Designing a nanobody against acylphosphatase

A lysine reaches out from a helix of this Lactobacillaceae acylphosphatase, placing a positive charge beside a strand whose backbone is open to pairing. Together they form the site approached by our binder, a nanobody. Every structure and outcome here is a computed prediction, not a laboratory measurement.

Target sequence: MRTVALTVFGRVQGVGFRYATKIAADQCDVNGIVRNLLNGAVYIEASGASAKIAKFIGKIKQSPTPYGKVTRIDLVDLQPKHYTDFRITN

Starting binder: QVQLQESGGGLVQAGGSLRLSCAASERLSDDYSVGWFRQAPGREREFLAQIGWSDNIRYYAESVKDRTTISRDNAKNTVYLEMNNLNADDTGIYFCAALGGGYTSNPEDYDYWGQGTQVTVSS

This is the structural model for those sequences.
Amino acid sequence: MRTVALTVFGRVQGVGFRYATKIAADQCDVNGIVRNLLNGAVYIEASGASAKIAKFIGKIKQSPTPYGKVTRIDLVDLQPKHYTDFRITN
Amino acid sequence: QVQLQESGGGLVQAGGSLRLSCAASERLSDDYSVGWFRQAPGREREFLAQIGWSDNIRYYAESVKDRTTISRDNAKNTVYLEMNNLNADDTGIYFCAALGGGYTSNPEDYDYWGQGTQVTVSS
């Protein structure tokens, strides 16, 4: 079980990115949250099996929506967290 | 074979900053990444940060993420580590290492290592 935080920079707000992230998370069977940050980035926490987390990160770095563009991701391992679903929190 | 050389170490005042360079002897292939580790006396190597050579991911240890920046200059085949607000616990030997594919904090996964550069934080 691995929990990661991603801060995703680029054209990622106002383009359906958070909704597409939830779809990608559900497809990869990972749980967590996604939200917009005041600086224009999108913040994601994702928890699941290590292979599923790796697949999820791959989807995010290529942008899960054709209307977005990811220019940088800051990635951090977190202490394991239990999430029961994947939610958009703002 | 790629050789890595760290530079920029030395004596730094507490509360100050460090800026380390890791120069690769030739351009790394696109699937490589470069990580920074440090080792205090009597401790295991501690992961600090990792950056992909051609992708847009910067991977940070949670313990240092708020004061650490990893970056690269592909034209110079160089990766940089910047760390602010240093204290005595930051003293140690700082190493860069290269990994073909993936992102990991485990030093045993890395393929090539530099020789290390000493950073000493004085009060």

Numbering runs sequentially along each chain, not by an antibody scheme. The binder's CDR2 lies along the target strand, with N56, R58 and Y60 making backbone hydrogen bonds to target I73 and L75. Binder D55 forms a salt bridge with the helix lysine, K61. Each round is compared with the template, the best design so far.

Round 1. Is the S105Y variant a stronger binder than the template?

Result: No, it is predicted to be weaker. Binder S105, in CDR3, only grazes target D77. With tyrosine there, the binder cannot be placed reliably. The ring may be too bulky, but so faint an original contact explains little.

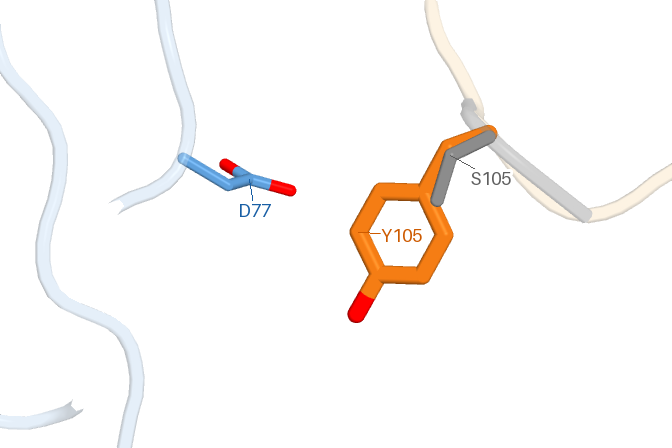
S105Y laid onto the template's pose near target D77, with the old side chain gray, the new one orange and target residues blue. Dashes in these pictures mark polar contacts in a single prediction; the description keeps to bonds found in a majority of the models.

Round 2. Does D55N weaken binding?

Result: Yes, weaker binding is predicted. Asparagine keeps the shape of this CDR2 aspartate but loses the charge that pairs with target K61. No dependable pose emerges, suggesting that the salt bridge helps position the binder.

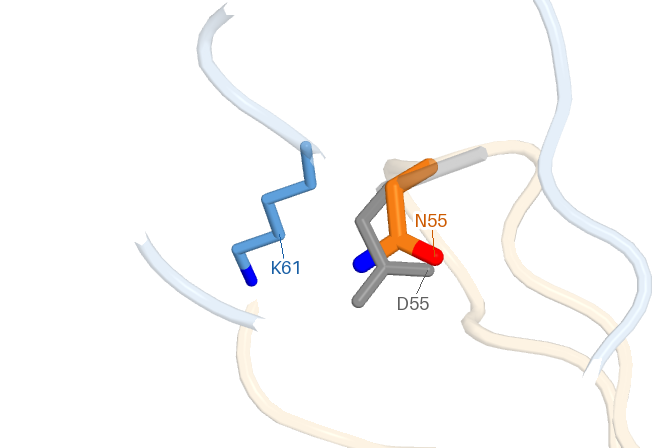
D55N laid onto the template's pose beside target K61.

Round 3. Would D55Q/I57W make the binder better?

Result: Probably not; the prediction looks worse. Glutamine removes the charge facing target K61, while tryptophan puts a large ring where binder I57 rests against target K61 and L75. The pose becomes uncertain, and either substitution could be responsible.

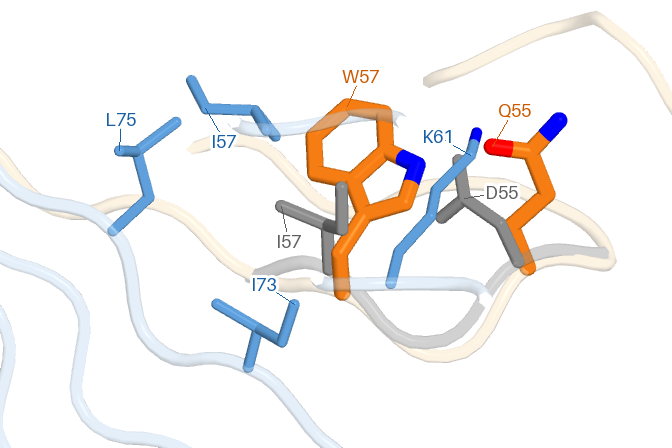
D55Q/I57W laid onto the template's pose near target I57, K61, I73 and L75.

Round 4. Is D55W/R58I likely to harm binding?

Result: Yes, harm is predicted. Isoleucine removes a CDR2 arginine that lies against the like-charged target R72, which might help, but tryptophan gives up the salt bridge to K61. With no trustworthy pose, their effects cannot be separated.

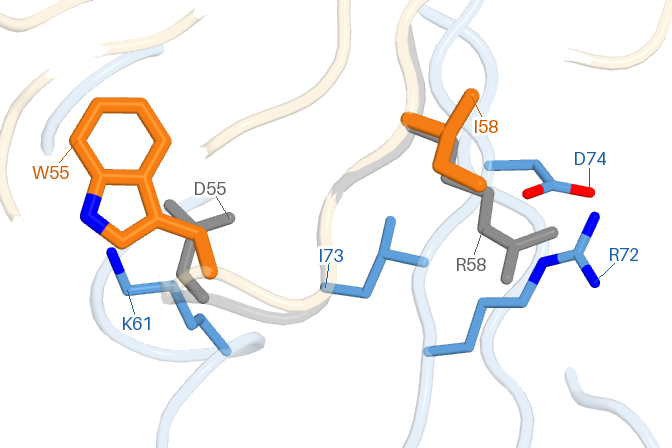
D55W/R58I with target K61, R72, I73 and D74.

Round 5. Is G101P an upgrade?

Result: Yes, a predicted upgrade, and it enters the template. Neither glycine nor proline at this CDR3 position touches the target consistently. However, binder Y103 gains a backbone hydrogen bond with target R2 and settles against L75, while binder N56 stops leaning on target T71. Proline restricts the backbone, so it may hold the loop in a useful shape.

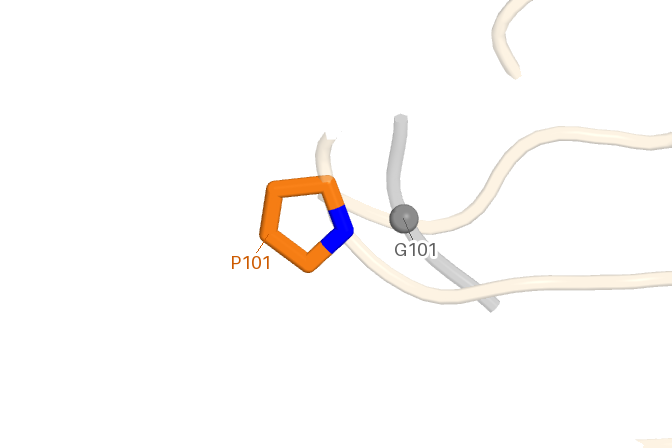
G101P, with no target residue close enough to be drawn.

Round 6. Is the N56I variant a stronger binder than the template?

Result: Yes, it is predicted to be far stronger, and it becomes the template. The CDR2 asparagine hydrogen-bonds to the backbone of target T71 and touches R72. Isoleucine trades these for contact with K61, V70 and T71, keeping the backbone pairing with I73. Valine, threonine's methyl group and lysine's carbon chain offer a greasy surface, which probably suits a hydrophobic partner. Elsewhere, binder Y60 gains contact with target D74, and Y103 loses its bond to R2.

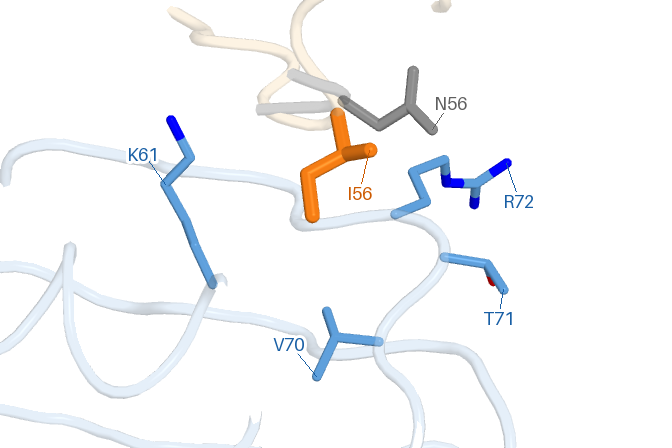
N56I with target K61, V70, T71 and R72.

Round 7. Does I56E/Y59D weaken binding?

Result: Yes, the predicted binding is far weaker. Glutamate puts a charge on that greasy surface. Aspartate replaces a CDR2 tyrosine that lies against target L75 and hydrogen-bonds to D77, so it may be repelled by D77. No reliable pose remains to show which matters more.

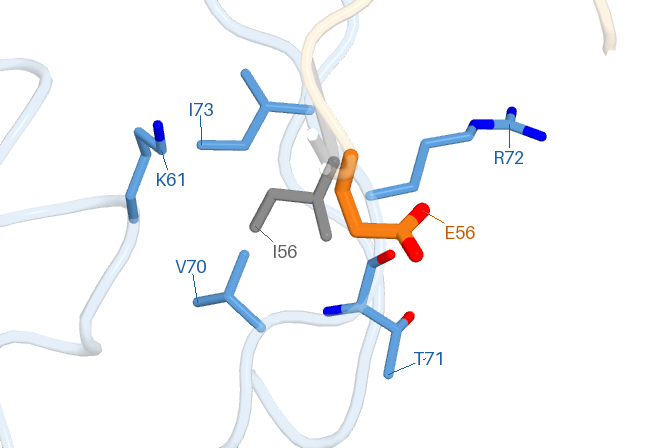
I56E, from the I56E/Y59D variant, laid onto the template's pose near target K61, V70 and T71.

Round 8. Would I56Q make the binder better?

Result: Probably not; it is predicted to be worse. Glutamine keeps the contact with target T71 and the pairing with I73, and adds a hydrogen bond to the K61 backbone. It no longer nestles against K61 and V70, however. As with asparagine, a hydrogen bond seems a poor exchange for hydrophobic contact here.

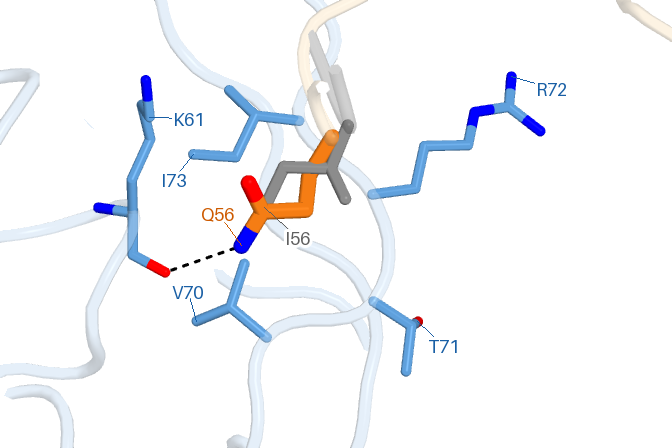
I56Q with target K61, V70, T71 and I73.

Round 9. Is I56G/R58T likely to harm binding?

Result: Yes, severe harm is predicted, and the pose is unresolved. Glycine removes the side chain covering target K61, V70 and T71 and loosens the backbone. Threonine shortens the side chain facing R72 and removes its charge. Losing the isoleucine is a plausible cause, but the pair does not isolate it.

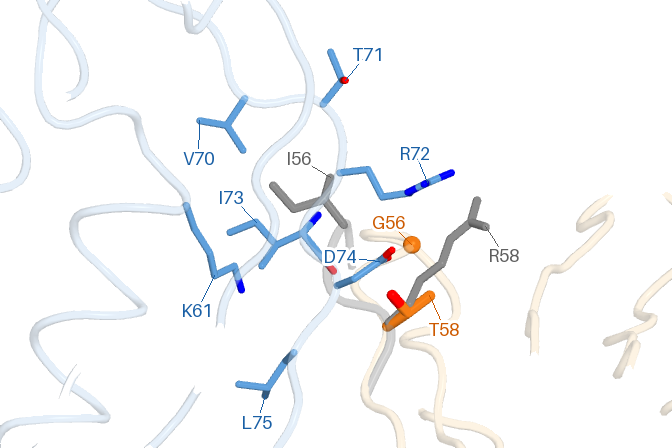
I56G/R58T laid onto the template's pose near target K61, V70, T71 and R72.

Round 10. Is I57L an upgrade?

Result: No, a large predicted downgrade. Binder I57, in CDR2, fits against target K61, I73 and L75, whereas leucine retains only L75. The two are equally large and similarly hydrophobic but branch at different carbons, so shape appears to matter in this space between helix and strand.

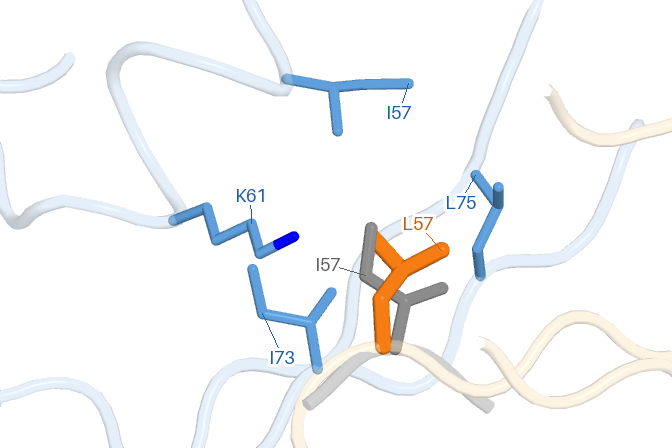
Binder I57L with target I57, K61, I73 and L75.

Round 11. Is the R58K variant a stronger binder than the template?

Result: No, it is predicted to be far weaker. Lysine preserves the backbone bonds to target I73 and L75 and remains a positive charge near R72, but loses arginine's close contact with that residue. It may pay for the repulsion without any compensating fit.

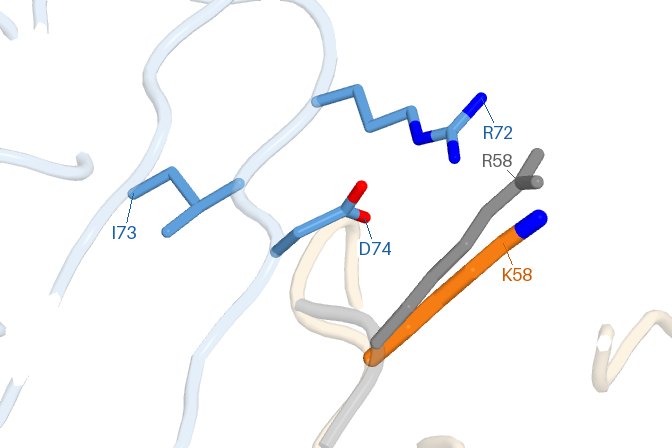
R58K with target R72, I73 and D74.

Round 12. Does R58N weaken binding?

Result: No, predicted binding is about equivalent, and the template stays. Asparagine also keeps the backbone bonds and loses the contact with target R72, but it sheds the charge too. The loss and the relief may roughly cancel.

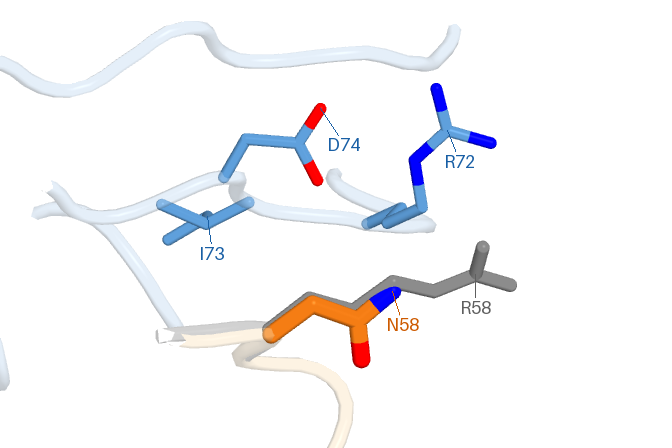
R58N with target R72, I73 and D74.

Round 13. Would R58L/D111K make the binder better?

Result: Probably, yes; the prediction improves, and both substitutions join the template. Leucine lies against target R72 without repelling it and keeps the backbone bonds. Position 111, in CDR3, makes no lasting target contact before or after. Binder Y103 regains its bond to target R2 and adds one to K61, while Y60 leaves D74. Leucine's chemistry fits the preceding rounds, but neither substitution is tested alone, so the credit belongs to the pair.

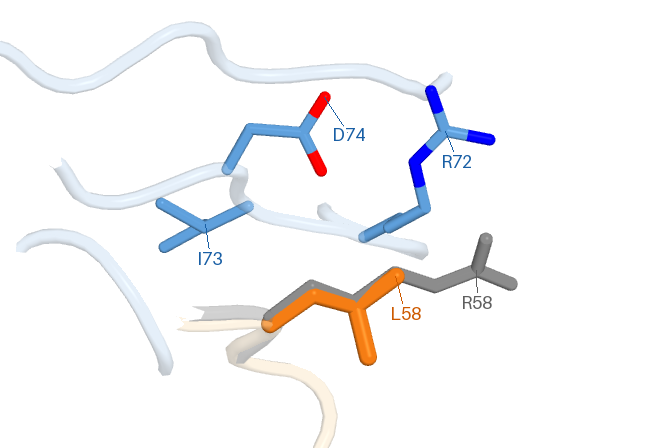
R58L, from the R58L/D111K variant, with target R72, I73 and D74.

Round 14. Is Y103N likely to harm binding?

Result: Yes, it is predicted to be harmful. This CDR3 tyrosine rests on target L75 and hydrogen-bonds with R2 and K61. Asparagine keeps no steady contact, probably because it lacks the ring's reach and surface. A new contact between binder framework residue E62 and target L78 does not make up for it.

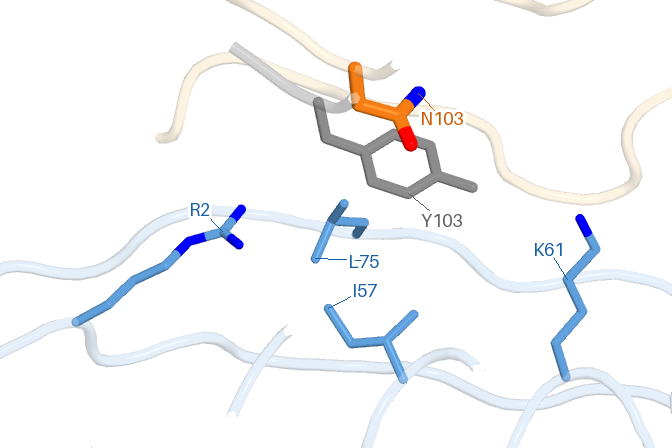
Y103N with target R2, I57, K61 and L75.

Round 15. Is I56Q/Y59W an upgrade?

Result: No, a large predicted downgrade, with no convincing pose. Glutamine replaces the isoleucine against target K61, V70 and T71, already a setback alone on an earlier template. Tryptophan adds bulk near L75 and lacks tyrosine's hydroxyl for bonding with D77. It may deepen the loss, though its share is unknown.

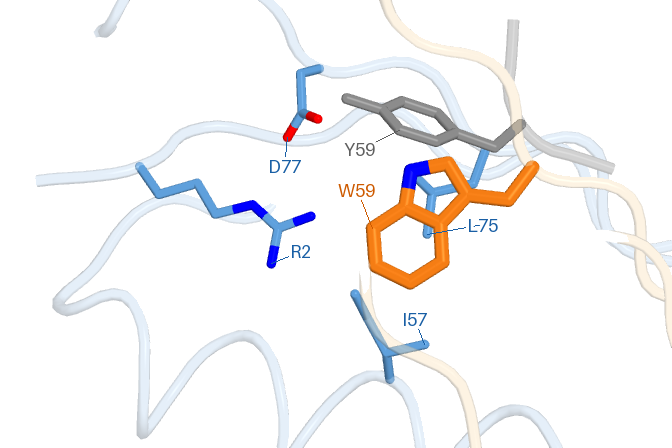
Y59W, from the I56Q/Y59W variant, with target R2, I57, L75 and D77.

Round 16. Is the Y59A variant a stronger binder than the template?

Result: No, it is predicted to be far weaker. Alanine still touches target L75 but loses both the contact and the hydrogen bond with D77. Binder Y103 also loses its bond to target K61, so Y59 may support CDR3 as well as gripping the strand.

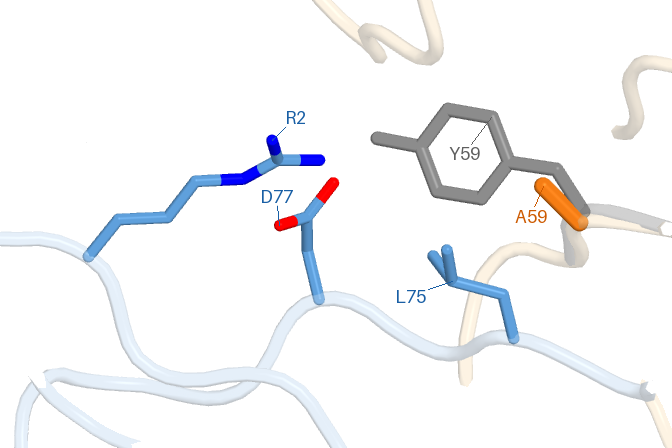
Y59A with target R2, L75 and D77.

The best design carries N56I/R58L/G101P/D111K. It is predicted to bind far better than the starting nanobody, with a confidently modelled interface.

Final binder: QVQLQESGGGLVQAGGSLRLSCAASERLSDDYSVGWFRQAPGREREFLAQIGWSDIILYYAESVKDRTTISRDNAKNTVYLEMNNLNADDTGIYFCAALGPGYTSNPEDYKYWGQGTQVTVSS

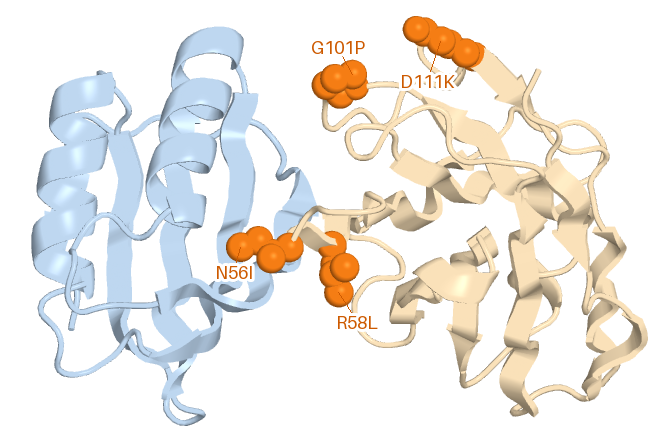
The whole final complex, with the target pale blue, the binder pale orange and side chains that differ from the start as orange spheres.

For this target, the predictions favor a CDR2 that pairs its backbone with target I73 and L75, flanked by framework residues E62 and K65 against target V76. On the binder, they favor aspartate at 55 facing K61, isoleucine at 56 covering K61, V70 and T71, and isoleucine at 57 between helix and strand. Position 58 seems suited by an uncharged side chain that still touches R72, although leucine's gain comes together with D111K. Tyrosines at 59 and 103 combine contact on target L75 with hydrogen bonds, and proline at 101 may help shape CDR3.

The predictions argue against neutralizing binder position 55, making 56 polar, shrinking either tyrosine or placing tyrosine at 105. Even conservative substitutions need care: leucine at 57 and lysine at 58 both bring large predicted losses.